Mutating a minibinder against a Bradyrhizobium pyrophosphatase

The target was a non-canonical purine NTP pyrophosphatase from Bradyrhizobium, or possibly one domain of it: MDLRFLTKNDYKFGEFRKLFKGTRYDLVKASVSIDEIQTDDMEVLVRDKVVKAFAKIKRPIFVDHTGLQFPFLGGFPGGLTEIFWNKLKNKRLAEIVGQSADPAVTAITYLAYCDGKKIEVFTGRIEGVVARKPRGPEGFQWDPIFVPNGFKKTFAEMGDQKNSISMRKLAVDKLISFLNENANA

The starting design was a 66-residue minibinder: SQKKYNALLFMLAVFIMLTKMGISKKELDRKFDVFEKEFDKAMEEHPDGDLSEEIKKRILKKALSA

Predicted complex (target, then binder):
């Protein structure tokens, strides 16, 4: 069964496709431009995004947003994570948060699915700490500074192993369960 | 050092403030790029990271005017 996913990012599309491997769903890329609202509220962001995506595609579709929340910053940046990380980068975040008395961080993926009748939201959360300095390959945004609870390695050091525990996997598994239940109804 | 750490906290506080102003992503990007340029210059002039309140106010005013 074809399942539409809003992205212009081929790397992200490839990562999500791996999470659907072995399911009855074949991921199809939808590459339309969406004006993403500026907000730290990740649920508001992803609901707005899927409404705009459905309005353009007029077919069932899901969208994603992944962000960080730091207790040190009162749960900031949330939906503003991309610009936050782009300005501060891994070295500064490790210095500010990772070397602080409260290095806790939550990585959260939100998915929103719209079928034209309703919107369903799914989340995946991974708790961790910010590393005292970046470790592992730099190719993946904040992966070099995120250490999931129960592990010593950063997401960057874990490589493919992160896919078995990631916030994206947790959220995708909920979406798949929802789709399977509705296909049988 | 603690003075350098405090300077990084000032940078972070400015970023958070800019995100709360209700400005566009493009405007935020422009203002913070000006801030970073002035901040880096100030840190070169004060390698111990000891930025006075007058220096901080000047940097912030210049960024907000960008």
């Amino acid at each position: 069964m074809d399942l539409r996913f809003l992205t212009k990012n081929d790397y992200k599309f490839g990562e999500f496709r791996k999470l659907f491997k072995g399911t009855r769903y074949d991921l199809v890329k939808a590459s339309v431009s969406i004006d993403e609202i500026q907000t730290d509220d990740m649920e508001v962001l992803v609901r707005d995004k899927v409404v705009k995506a459905f309005a353009k595609i007029k077919r069932p579709i899901f969208v994603d947003h992944t962000g960080l929340q730091f207790p040190f910053l009162g749960g900031f940046p949330g939906g503003l994570t991309e610009i936050f990380w782009n300005k501060l980068k891994n070295k500064r975040l490790a210095e500010i948060v990772g070397q602080s008395a409260d290095p806790a961080v939550t990585a959260i993926t939100y998915l929103a699915y719209c079928d034209g009748k309703k919107i369903e939201v799914f989340t995946g959360r991974i708790e961790g700490v910010v590393a005292r300095k970046p470790r592992g390959p730099e190719g993946f945004q904040w992966d070099p500074i995120f250490v999931p609870n129960g592990f010593k390695k950063t997401f960057a050091e874990m490589g493919d192993q992160k896919n078995s525990i990631s916030m994206r996997k947790l959220a995708v598994d909920k979406l798949i369960s929802f789709l399977n239940e509705n296909a049988n109804a | 050092s603690q003075k350098k750490y405090n300077a990084l906290l000032f940078m972070l506080a400015v970023f958070i403030m800019l995100t709360k102003m209700g400005i566009s992503k493009k405007e935020l990007d422009r203002k913070f790029d000006v801030f970073e340029k002035e901040f880096d210059k100030a840190m070169e002039e004060h390698p111990d990271g000891d930025l006075s309140e007058e220096i901080k106010k000047r940097i912030l005013k210049k960024a907000l005017s960008a």

The site on the target combined a hydrophobic surface, including loop residues Phe72, Leu73 and Phe76 and helical residues Ile83, Phe84, Leu88 and Ile96, with the polar Gln38, Lys87 and Arg92. The binder met it with helices 1 and 2. All structures and binding effects here were model predictions, and experiments might disagree. Each round mutated the parent, the best design up to that point.

1. We began with p.Met11Phe in helix 1, where methionine lay against target Leu88 and Arg92. Computed binding stayed about level. The ring met the same residues, suggesting that either hydrophobic side chain could serve. The parent was retained.

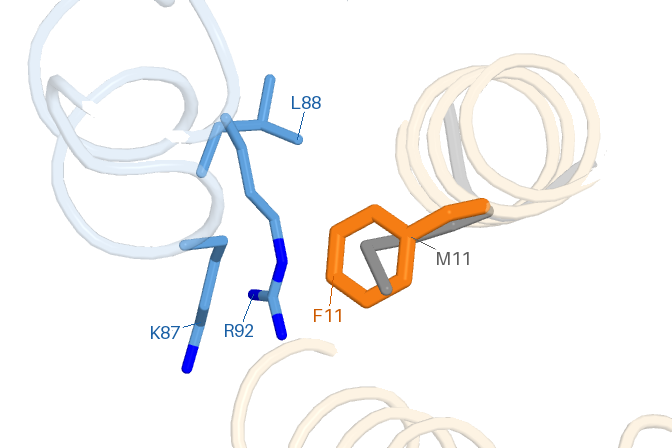
Binder p.Met11Phe near target Lys87, Leu88 and Arg92, with the old side chain gray, the new one orange and target residues blue. Dashes in these pictures mark polar contacts in a single prediction; a bond that most other predictions lack is treated as absent in the text.

2. The mutation p.His46Tyr changed a loop residue with no stable target contact. It ranked alongside the parent and was set aside. Tyrosine also stayed clear of the target, which probably explained the tie, although binder Met11 lost touch with target Leu88.

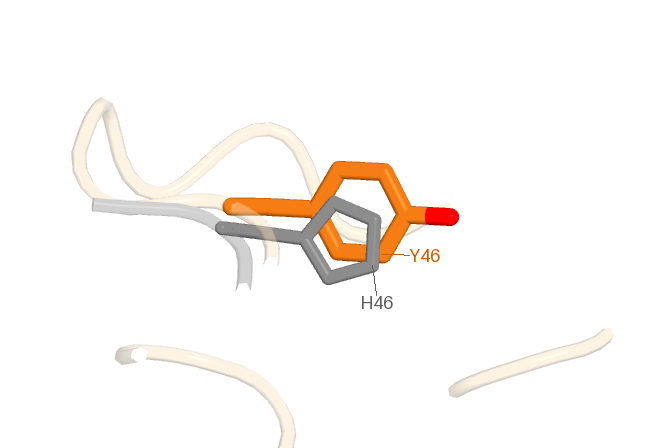
Binder p.His46Tyr, with no target residue near enough to draw.

3. In helix 2, p.Asp40Gln replaced an aspartate salt-bridged to target Arg92. The prediction hardly moved, and aspartate stayed. Glutamine made no lasting contact, so the bridge seemed dispensable, perhaps because binder Glu36 also paired with that arginine.

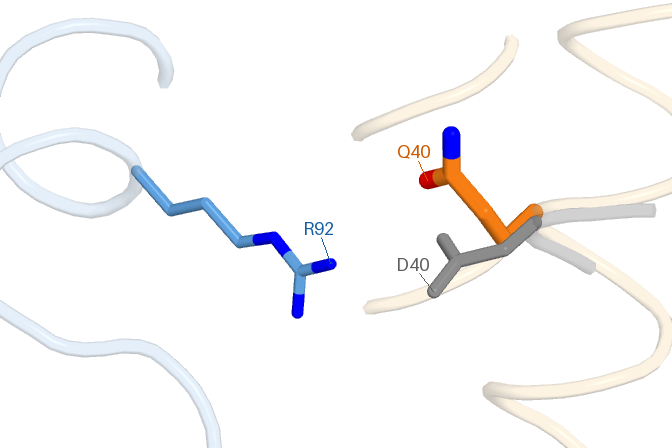
Binder p.Asp40Gln beside target Arg92.

4. Next came p.Lys20Arg in helix 1, where lysine formed a salt bridge with the target's own Asp40. The variant tied in silico and was dropped. Arginine only grazed target Asp40 and Phe76, so this bridge also appeared to contribute little.

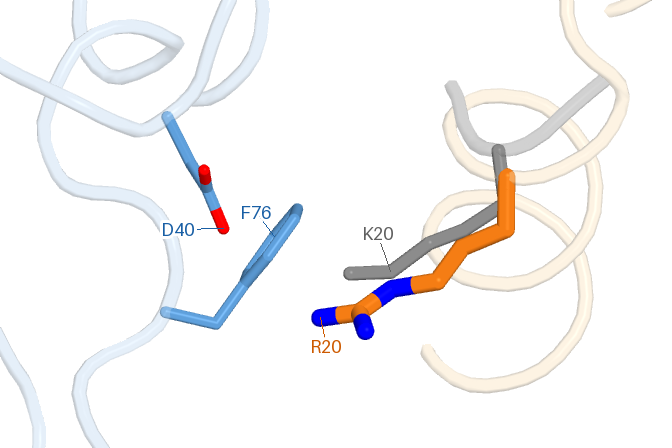
Binder p.Lys20Arg with target Asp40 and Phe76.

5. With p.Glu36Asp, the helix 2 residue paired with target Arg92 became shorter. Computed binding was essentially unchanged, leaving the parent in place. Aspartate preserved the salt bridge, so either acid apparently had enough reach.

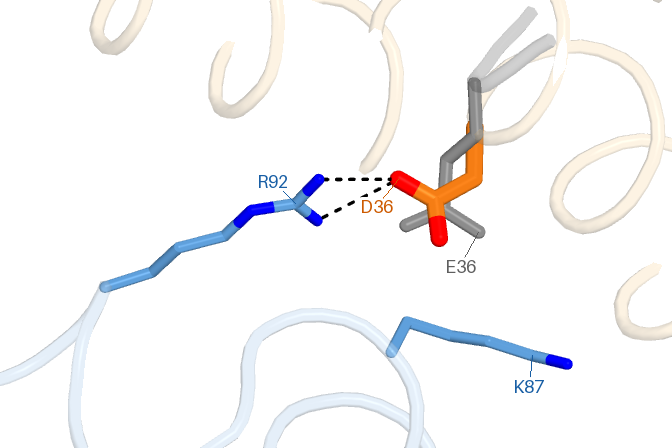
Binder p.Glu36Asp with target Lys87 and Arg92.

6. In helix 1, p.Ile16Trp replaced an isoleucine resting against target Phe76. It underperformed in silico and was discarded. Tryptophan still met Phe76, and binder Tyr5 gained contact with target Ser100. The large ring may have fitted poorly against the target's loop.

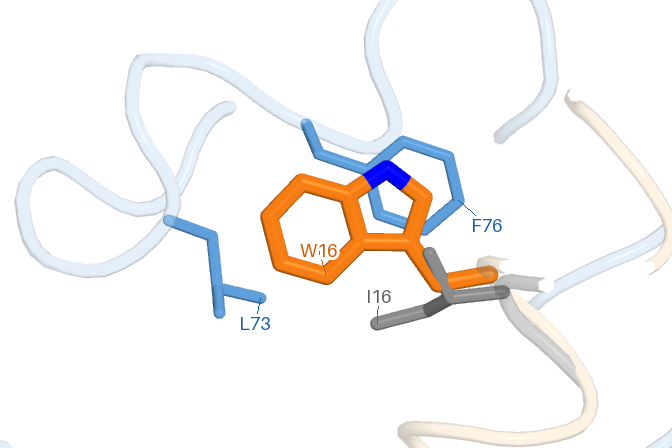
Binder p.Ile16Trp near target Leu73 and Phe76.

7. At the same position, p.Ile16Phe put a smaller ring where isoleucine touched target Phe76. Computed binding went down, so isoleucine remained. Phenylalanine maintained that contact, hinting that shape mattered here as well as hydrophobicity.

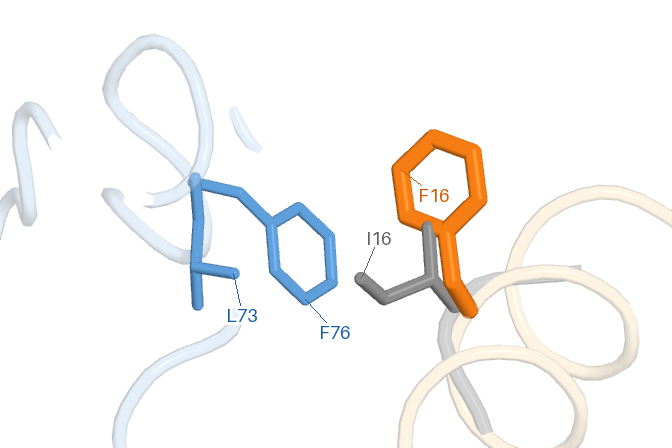
Binder p.Ile16Phe near target Leu73 and Phe76.

8. The mutation p.Leu9Ile moved the branch point of a helix 1 side chain touching target Phe72. It came out even in the prediction and was not adopted. Isoleucine also reached Phe72, presumably offering a similar nonpolar surface.

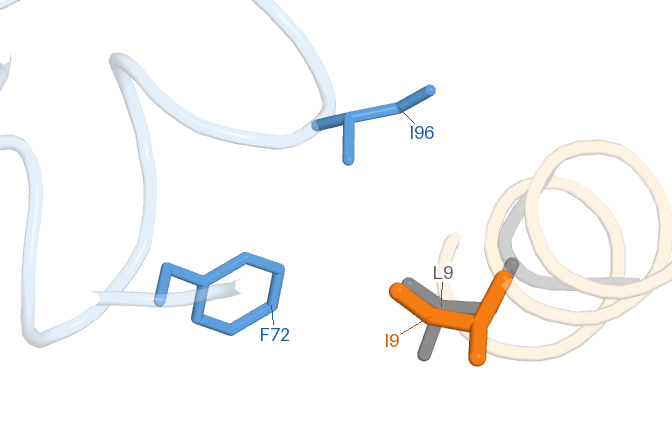
Binder p.Leu9Ile with target Phe72 and Ile96.

9. We returned to the isoleucine against target Phe76 with p.Ile16Tyr. This ranked worse, and the parent stood. Tyrosine touched Phe76, but binder Thr19 no longer did. Together, the aromatic variants suggested that this spot suited a compact, branched side chain.

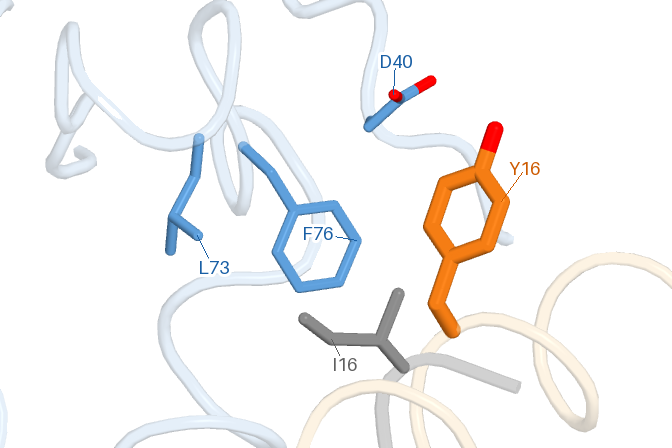
Binder p.Ile16Tyr with target Asp40, Leu73 and Phe76.

10. In helix 2, p.Lys25Tyr replaced a lysine lying against target Gln38. It outperformed the parent in silico and succeeded it. Tyrosine touched both Gln38 and Ile83, and a backbone hydrogen bond to Gln38 appeared. Binder Glu36 also nestled against target Arg92. An uncharged residue may have suited the edge of the hydrophobic surface better than lysine.

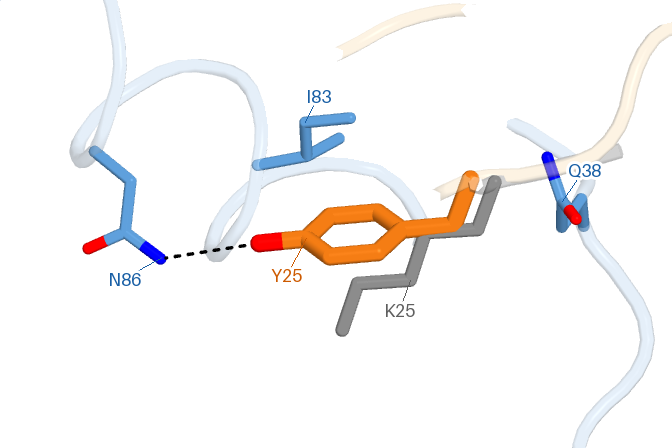
Binder p.Lys25Tyr with target Gln38, Ile83 and Asn86.

11. Further along helix 2, p.Leu28Tyr enlarged a residue in contact with target Ile83. The mutation was expected to hurt binding and was rejected. Tyrosine reached Ile83 and Lys87, and binder Lys20 met target Phe76. These added contacts did not explain the decline, though the ring may have been too bulky.

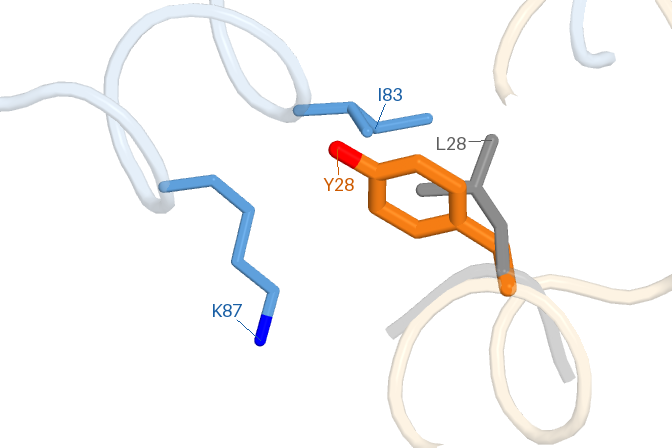
Binder p.Leu28Tyr with target Ile83 and Lys87.

12. Now alongside Tyr25, p.Leu9Ile again altered the leucine touching target Phe72. The ranking scarcely shifted, and leucine stayed. Isoleucine held the same contact, so the isomers again looked interchangeable.

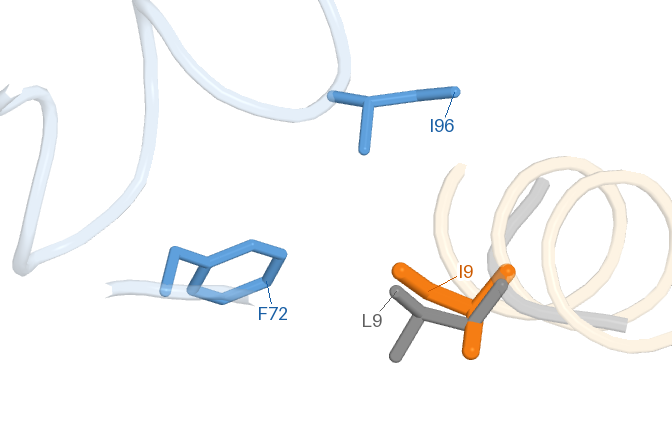
Binder p.Leu9Ile with target Phe72 and Ile96.

13. In the middle of helix 1, p.Phe15Leu removed a ring that contacted target Phe76, Ile83, Phe84 and Lys87. Computed binding went up, and this became the parent. Leucine kept Phe84 and Lys87, gave up Phe76 and Ile83, and reached Leu88, while binder Ile16 gained target Phe84. The smaller side chain probably let the helix settle more comfortably.

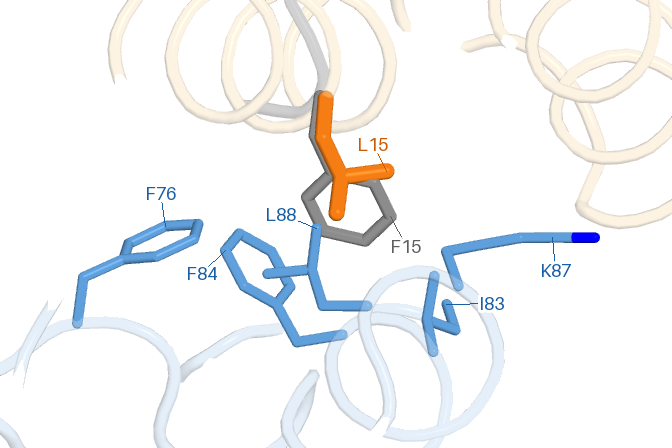
Binder p.Phe15Leu with target Phe76, Ile83, Phe84, Lys87 and Leu88.

14. One turn along, p.Thr19Leu replaced a threonine that by now only brushed target Phe76, Leu80 and Phe84. It came out ahead in the prediction and was carried forward. Leucine sat against Phe76, Ile83 and Phe84, plausibly filling hydrophobic space that the small, polar threonine left open. Binder Ile16 traded target Phe84 for Leu73, binder Lys20 met target Phe76, and binder Leu28 reached target Lys87. The bridge from binder Asp40 to target Arg92 disappeared.

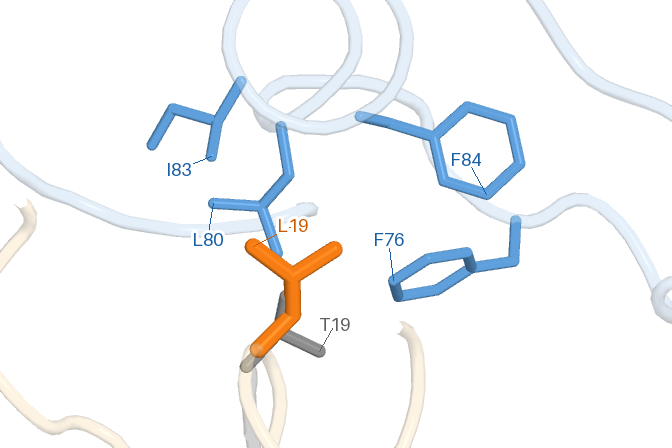
Binder p.Thr19Leu with target Phe76, Leu80, Ile83 and Phe84.

15. With p.Tyr25Val, we shrank the helix 2 residue that touched target Ile83 and made a backbone hydrogen bond to Gln38. The variant ranked about equally, so tyrosine remained. Valine only skimmed those residues. The ring therefore seemed inessential in this parent, and the earlier gain may have owed something to removing lysine.

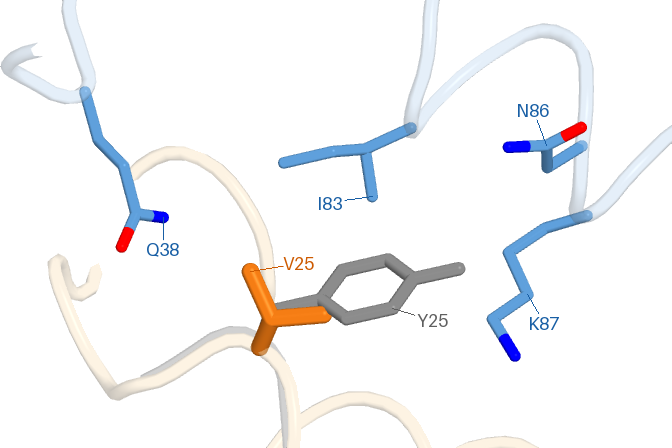
Binder p.Tyr25Val with target Gln38, Ile83, Asn86 and Lys87.

16. The mutation p.Leu28Pro replaced the helix 2 leucine lying against target Ile83 and Lys87. Computed binding fell sharply, and leucine was kept. Proline made no sustained target contact. Binder Tyr25 gained target Leu80, but binder Met11 lost target Leu88, and binder Ile23 lost its backbone hydrogen bond to target Gln38. Proline, lacking an amide hydrogen, likely distorted the helix besides removing leucine's packing.

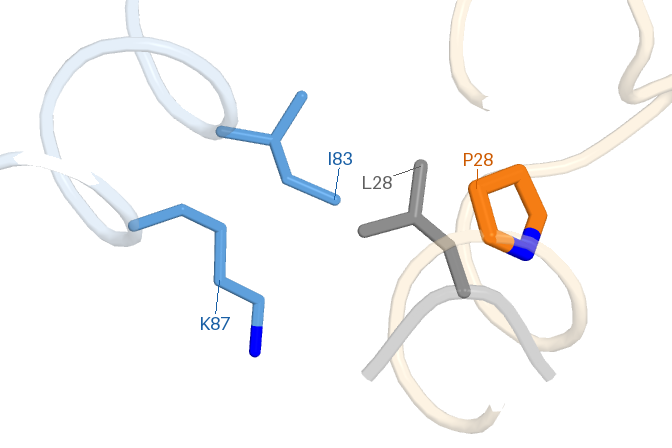
Binder p.Leu28Pro with target Ile83 and Lys87.

17. In helix 1, p.Leu15Phe restored the original ring where leucine touched target Phe84, Lys87 and Leu88. It came out far behind in the prediction and was not kept. Phenylalanine met the same residues, but binder Met11 lost target Leu88 and binder Leu28 lost target Lys87. The ring may have propped the surfaces apart, especially with Leu19 now beside it.

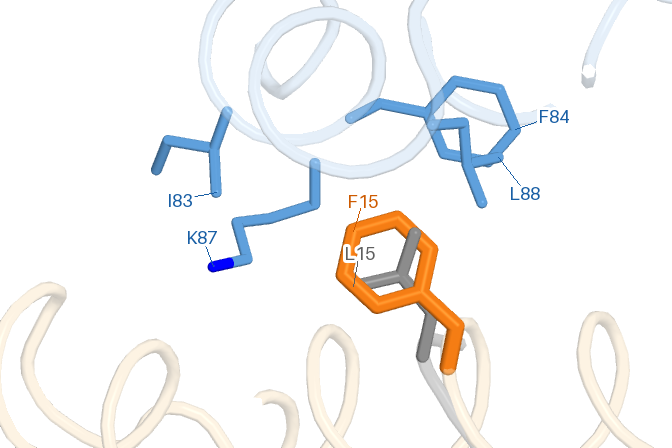
Binder p.Leu15Phe with target Ile83, Phe84, Lys87 and Leu88.

The best design carried p.Phe15Leu/p.Thr19Leu/p.Lys25Tyr. It ranked far better than the start, and its interface was predicted with confidence: SQKKYNALLFMLAVLIMLLKMGISYKELDRKFDVFEKEFDKAMEEHPDGDLSEEIKKRILKKALSA

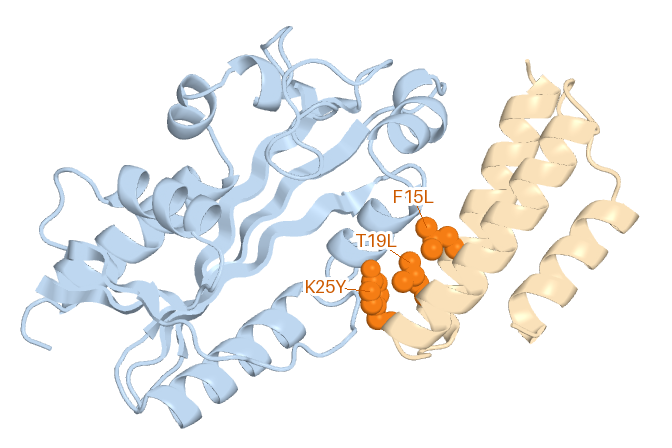
The final complex, with the target pale blue, the binder pale orange and side chains differing from the start as orange spheres.

What the predictions favored for this target was a central patch of medium-sized aliphatic side chains. Binder Leu15 covered target Phe84, Lys87 and Leu88; Ile16 met Leu73 and Phe76; Leu19 met Phe76, Ile83 and Phe84; and Leu28 met Ile83 and Lys87. Binder position 25 preferred tyrosine to lysine and later tolerated valine. Position 9 accepted leucine or isoleucine against target Phe72, and position 11 methionine or phenylalanine against target Leu88 and Arg92.

Binder Tyr5, Leu8 and Leu12 surrounded target Ile96, and binder Asp29 and Phe32 engaged target Lys87, but these went untested. At the rim, either acid at binder position 36 paired with target Arg92, while the salt bridges from binder positions 20 and 40 appeared expendable. The predictions argued against aromatic rings at binder positions 15, 16 and 28, a small polar residue at 19, and proline at 28 within helix 2.